# Side-chain changes in a minibinder against a DsrE family protein

The surface that the binder covers on its target, a DsrE family protein from an unclassified Salinisphaera, comprises part of a helix, nearby loops and short stretches of strand. Two phenylalanines lie there among charged side chains. The binder has 64 residues and meets this surface with two helices and their flanking loops.

Target sequence: MKAIPVHPTRRRLLGGLLPAGLLLGAGGVAAAADSRAGVVYHLSDSARATGAIRNLENHRAADDGIEIAVVALAGGVDFLRSGAKDDNGNDYSALVEALSFKDIRFLACGNTLEALDIDPADLHFGVEVVASGVAEIARLQNERGFAYIRP

Starting binder sequence: DDDRRMSQEDRRELIEEMREFYRERRRRYGDDFSDDAEEAFEHFKRYLRERGLERFLKYRRFLA

Backbone model:
């Protein structure tokens, strides 16, 4: 019956036990939501797209259960346009599609698209649009406990 | 060109089908399903046909 809400403790006692690496405070309390673990990649510059894609491939290979979202905003949306090419002339679309088939979400900032006069219909078919890229990143972190990576 | 563009609603639906396709194959085959993009795309086209979702195959990306 201890309706102990929580962390009663905590924590607070932390200090005294501090020197000793209080087990209670360090690893026992997860601040994350109780949903599936997740990570959000914040891409603000398409010049980094090739490296980000390599990071995403490695991450999915290392953890096939984690939820992975890529939020592209500002200059980060350019590689998601149909026909965008990497430095070797290869279409980014094949790389984005391969990752989408590995359950990786690509989210483009709608405010960015509007500011750049990009029609969402001209994005790769695997790209979703969210109203605000930064708000979506914040929501994923605050509401879903996503880790944050800036490639 | 509306004939070759995907509406936002169709795009959302297609993306959800791609996610379900991946989840089903991962559940069934584990990691041995790791095709390259072209192979995954061909398997996905068959997935769409089997589910009666042929309307998505009309888009330019699938006609090549």
């Amino acid at each position: 019956m201890k309706a102990i809400p929580v962390h009663p403790t905590r924590r607070r006692l932390l200090g005294g036990l501090l020197p000793a690496g209080l087990l209670l405070g360090a690893g026992g309390v997860a601040a994350a939501a109780d949903s599936r673990a997740g990570v959000v990649y914040h891409l603000s510059d398409s010049a980094r797209a090739t490296g980000a894609i390599r990071n995403l491939e490695n991450h999915r290979a290392a953890d096939d259960g984690i939820e992975i979202a890529v939020v592209a905003l500002a200059g980060g949306v350019d590689f998601l346009r149909s026909g965008a090419k990497d430095d070797n002339g290869n279409d980014y679309s094949a790389l984005v599609e391969a990752l989408s088939f590995k359950d990786i979400r690509f989210l483009a900032c709608g405010n960015t698209l509007e500011a750049l006069d990009i029609d969402p219909a001209d994005l790769h078919f695997g790209v979703e649009v969210v109203a605000s890229g930064v708000a979506e990143i914040a929501r994923l972190q605050n509401e879903r406990g996503f880790a944050y990576i800036r490639p | 060109d509306d004939d070759r563009r995907m509406s936002q609603e169709d795009r959302r639906e297609l993306i959800e089908e791609m996610r379900e396709f991946y989840r089903e194959r991962r559940r069934r085959y584990g990691d041995d399903f790791s095709d390259d993009a072209e192979e995954a795309f061909e398997h996905f086209k068959r997935y769409l046909r089997e589910r009666g979702l042929e309307r998505f195959l009309k888009y330019r990306r699938f006609l090549a």

All structures and binding effects are computed rather than measured, and may be mistaken. Each variant is compared with its parent, the best design up to that point.

## Q8R, R19Y and Y22M

With Q8R, R19Y and Y22M, the binder is predicted to grip the target worse. In the parent's first helix, Q8 only grazes the target, R19 forms a salt bridge with target E128 despite lying near the like-charged R105, and Y22 rests against target F101, K102 and D103. The variant cannot be placed reliably. Losing the salt bridge or the ring at position 22 may matter, but the effects cannot be separated.

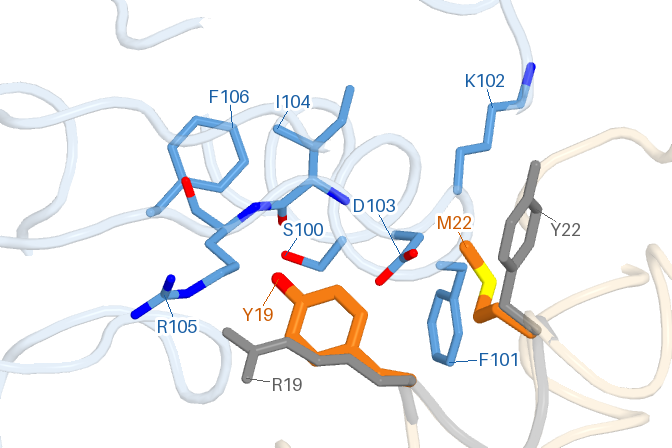
R19Y and Y22M overlaid on the parent's pose near target F101, K102, D103 and R105, with old side chains gray, new ones orange and target residues blue. These views use one predicted model apiece and draw its polar contacts as dashes; a bond that most other predictions lack is treated as absent in the text.

## A40L and R60K

The binder is altered by A40L and R60K. Its predicted grip tightens, and this variant becomes the parent. Position 40, in the second helix, touches target F101 before and after, while loop position 60 makes no lasting contact in either form. The larger leucine plausibly covers the ring more fully, although neither change is tested alone.

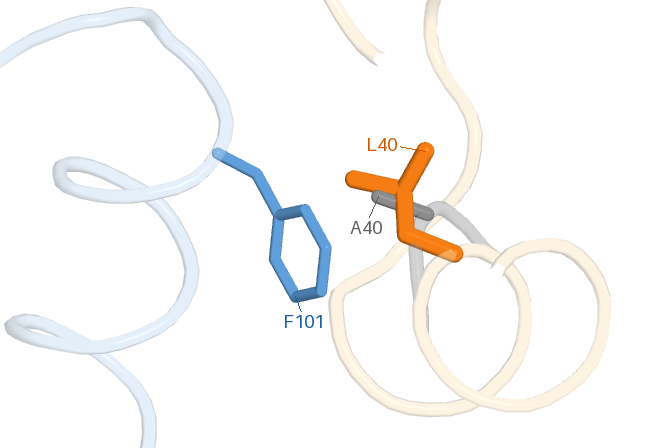
A40L beside target F101.

## F41G

F41G is worth a look, because it greatly impairs predicted binding. In the parent, F41 extends from the second helix to both target phenylalanines, F101 and F125. The variant has no dependable pose, but glycine presumably leaves a cavity and may also destabilize the helix.

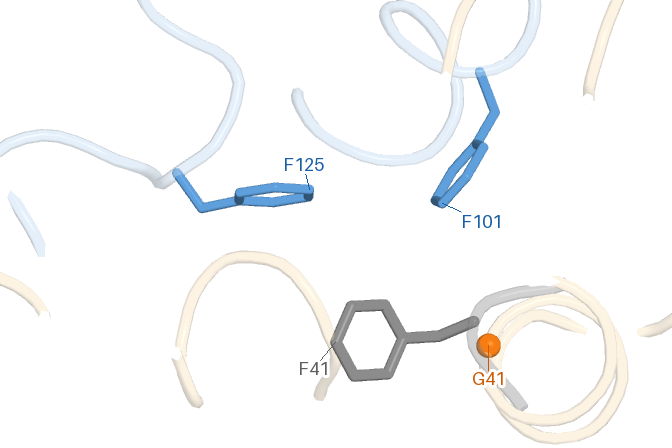
F41G overlaid on the parent's pose, with target F101 and F125.

## R12H and F41L

With R12H and F41L, the modelled grip is worse. R12, in the binder's first helix, only brushes target E128, so suspicion falls on the loss of the ring that meets target F101 and F125. Leucine is hydrophobic but smaller and not flat. The paired changes and an uncertain pose keep this reading tentative.

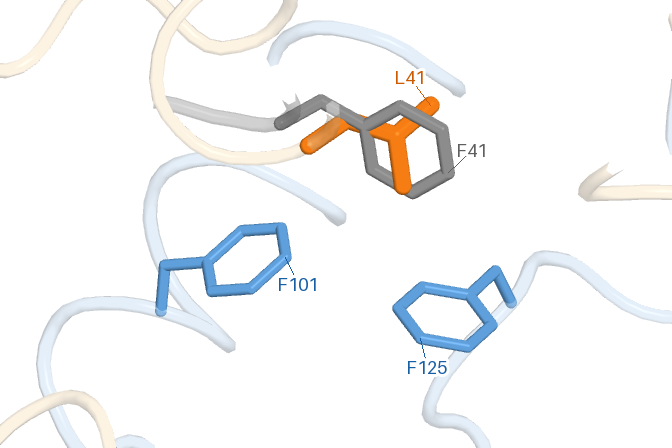
F41L beside target F101 and F125.

## F41Y

The binder is altered by F41Y, and its expected grip loosens. Tyrosine retains the ring that meets target F101 and F125 in the parent but adds a hydroxyl, which may be too bulky or too polar here. No reliable pose is available to settle the matter.

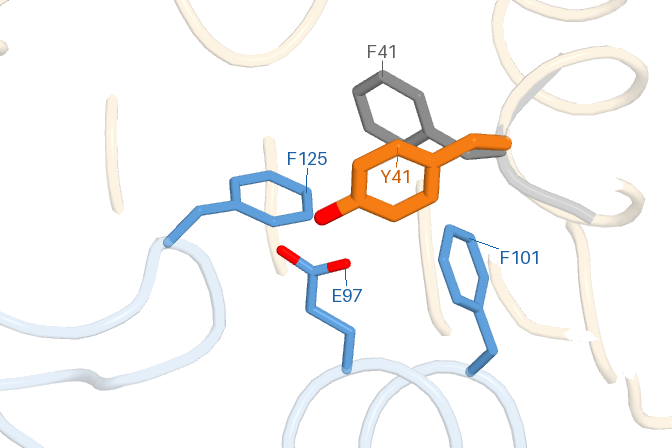
F41Y overlaid on the parent's pose, with target E97, F101 and F125.

## F41M

F41M merits attention, because it impairs computed binding. Methionine is nonpolar and flexible, yet this variant also lacks a well-defined placement. Taken together, the substitutions suggest that target F101 and F125 favor the shape of an unmodified phenyl ring, and the parent keeps F41.

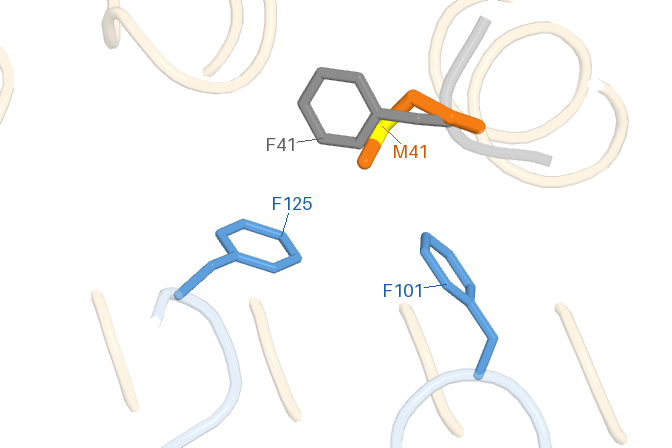
F41M beside target F101 and F125.

## A37V

With A37V, the binder is predicted to grip better, and the change is carried forward. Alanine at this second-helix position scarcely reaches target A94 and A98, whereas valine sits against both and against E97. Its added methyl groups appear to fill a shallow gap between the binder and target helices.

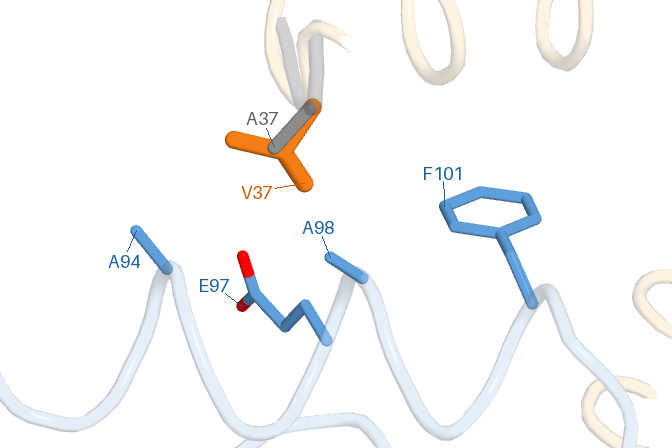
A37V with target A94, E97, A98 and F101.

## R11D

The binder is altered by R11D. Its modelled grip is thereby loosened. From the first helix, R11 hydrogen-bonds to the backbone of target P120, H124, F125 and V127, while aspartate holds no stable contact, probably because it is short and cannot donate hydrogen bonds to carbonyls. Binder R5 also loses its salt bridges to target D119 and D122, and binder M6 leaves target F125.

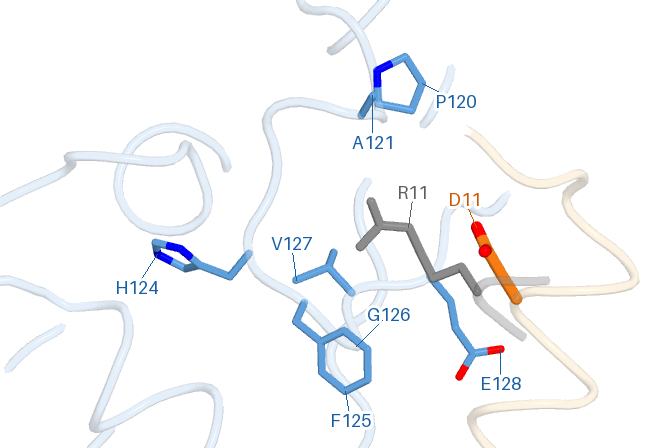
R11D with target P120, H124, F125 and V127.

## Q8L

Q8L is worth a look, because it improves predicted binding, and it passes into the parent. Glutamine at this first-helix position touches target P120; leucine touches both P120 and V129, a nonpolar pair that likely suits it better. Elsewhere, binder F44 gains contact with target F125, and binder R61 with target E97.

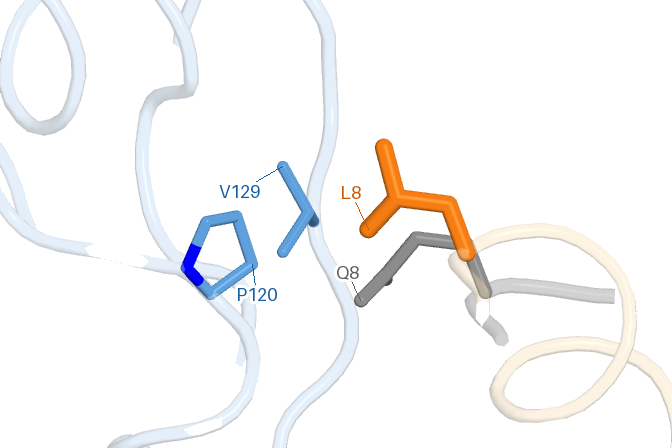
Q8L with target P120 and V129.

## R5T, R26K and K45R

With R5T, R26K and K45R, the computed grip is better, and all three are retained. Loop residue R5 gives up a salt bridge to target D119 and contact with A121, and first-helix R26 gives up a bridge to target D64. None of the new side chains, including R45 in the second helix, engages the target steadily. A bridge appears between binder R23 and target D103, but the contacts do not clearly explain the gain.

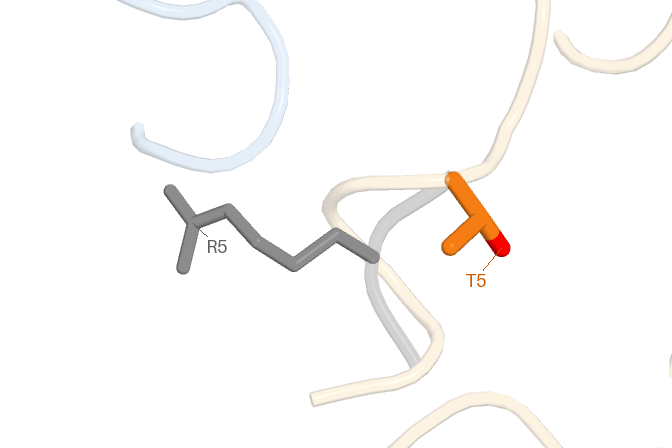
R5T, with the old binder overlaid on the new pose and no target residue near enough to draw.

## M18Q and F33I

The binder is altered by M18Q and F33I, and its predicted grip loosens greatly. M18, in the first helix, lies against target S100, F101, F125 and G126, of which glutamine keeps only F101. Loop position 33 has no persistent contact either way. The pose shifts, bringing binder R11 and I15 against target F125 and breaking the parent's salt bridges from R4 to target D119 and D122.

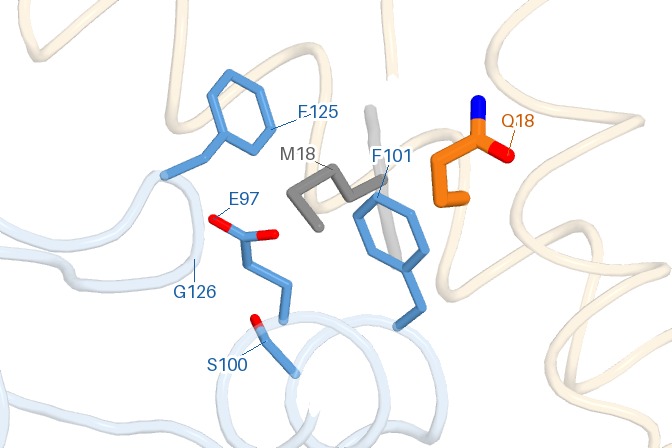
M18Q with target S100, F101, F125 and G126.

## D3P, M18Q and F33I

The combination of D3P, M18Q and F33I merits attention, because it severely impairs modelled binding. Proline loses the faint contact between binder loop residue D3 and target A121, I33 stays unengaged, and Q18 again retains only target F101. A new salt bridge from binder K26 to target D64 evidently does not compensate.

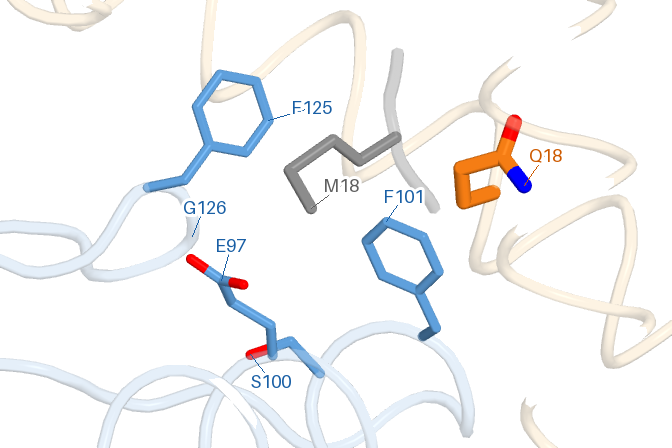
M18Q near target E97, S100, F101 and F125.

## M18Q

With M18Q alone, the binder is expected to grip far worse, so this change could by itself account for the two preceding results. Glutamine here hydrogen-bonds to target S100 and still touches F101 and F125, though not G126. Placing a polar amide against two aromatic rings probably costs more than the hydrogen bond returns.

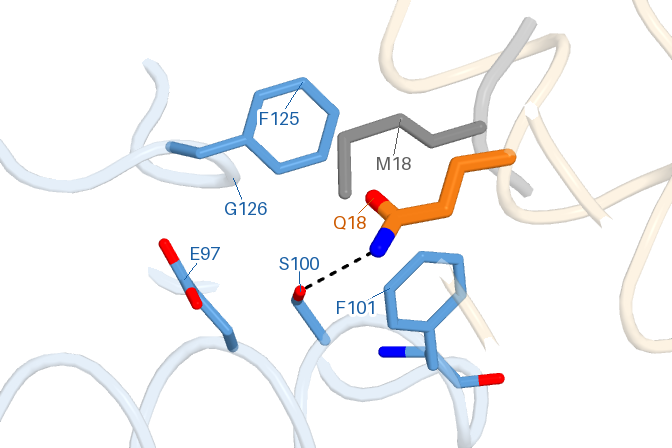
M18Q beside target S100, F101 and F125.

## D2E

The binder is altered by D2E, and its computed grip loosens. Neither acid at this loop position contacts the target consistently, but nearby binder R4 loses its salt bridges to target D119 and D122. The effect may therefore be indirect, through the arrangement of the loop.

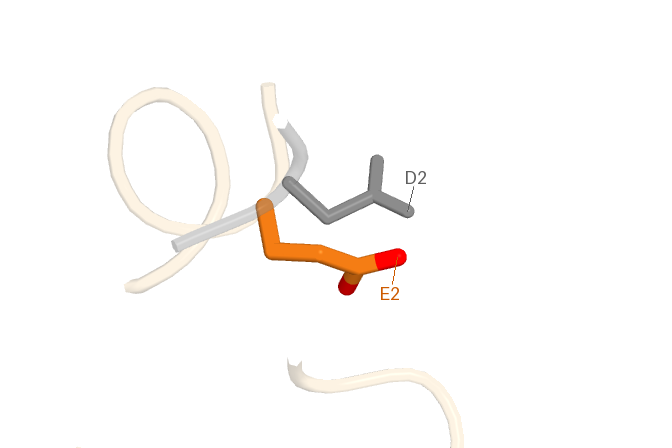
D2E, with no target residue near enough to draw.

## F62L

F62L is worth a look, because it impairs predicted binding. Both residues reach target F125 from the binder's C-terminal loop, so the contacts alone do not explain the loss. A ring may simply match that aromatic surface better than leucine does.

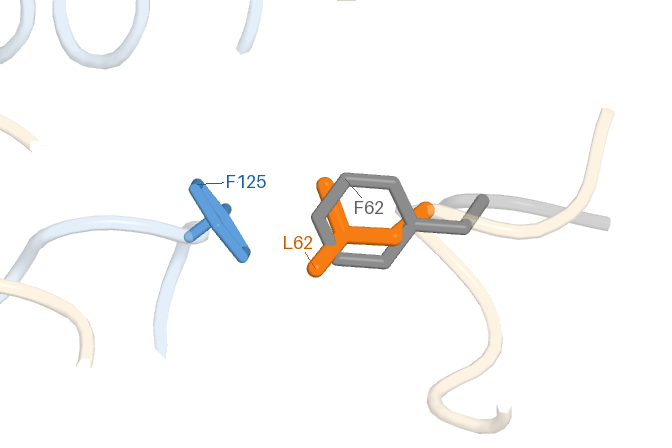
F62L beside target F125.

## M18Q and F62L

With M18Q and F62L, the modelled grip is far worse. Binder Q18 again hydrogen-bonds to target S100 and loses G126, while binder L62 stays on target F125. Each change is unfavorable alone, and pairing them brings no rescue.

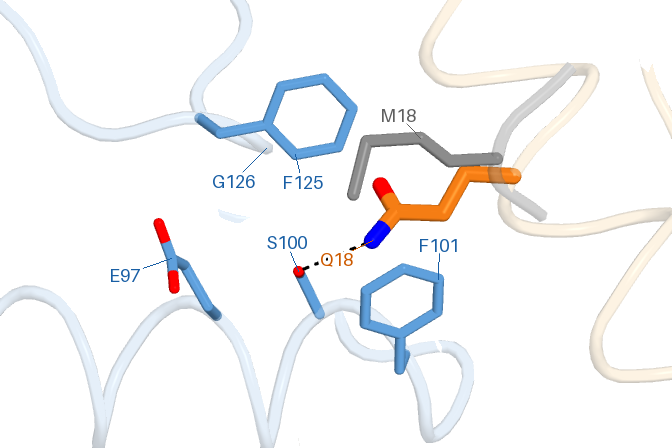
M18Q among target E97, S100, F101, F125 and G126.

## The resulting design and what the target favors

The best design is the variant that adds R5T, R26K and K45R to the earlier A40L, R60K, A37V and Q8L. It is predicted to bind far better than the starting design, with a confidently modelled interface.

Final binder sequence: DDDRTMSLEDRRELIEEMREFYRERKRRYGDDFSDDVEELFEHFRRYLRERGLERFLKYKRFLA

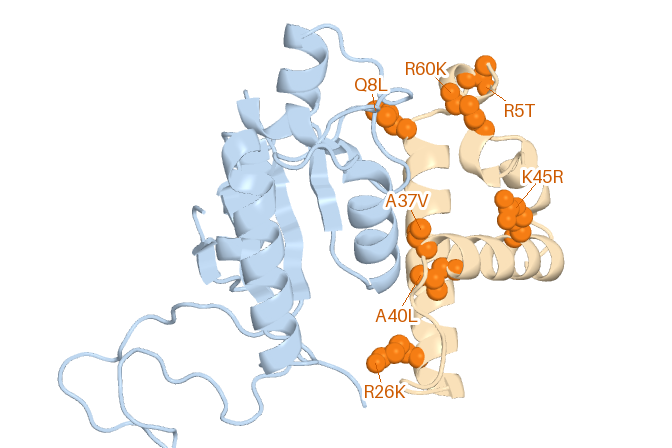
The final complex, with the target pale blue, the binder pale orange and side chains that differ from the start as orange spheres.

The predictions favor a nonpolar enclosure around target F101 and F125, with binder methionine at 18 and phenylalanine at 41 and 62. Binder L14, F21, Y22, L40 and F44 complete it, although none is tested individually. At its margins, modest hydrophobic side chains are preferred: valine at 37 against the target helix, and leucine at 8 against target P120 and V129.

Among polar contacts, the predictions favor arginine at binder position 11, bonded to the target's loop backbone. Salt bridges surround the core, including those from binder R4 to target D119 and D122, R19 to target D103 and E128, and R61 to target E97, but some peripheral bridges appear dispensable. The changes to avoid are a polar amide at 18, an acid at 11, leucine at 62, glutamate at 2, and removal or hydroxylation of the ring at 41.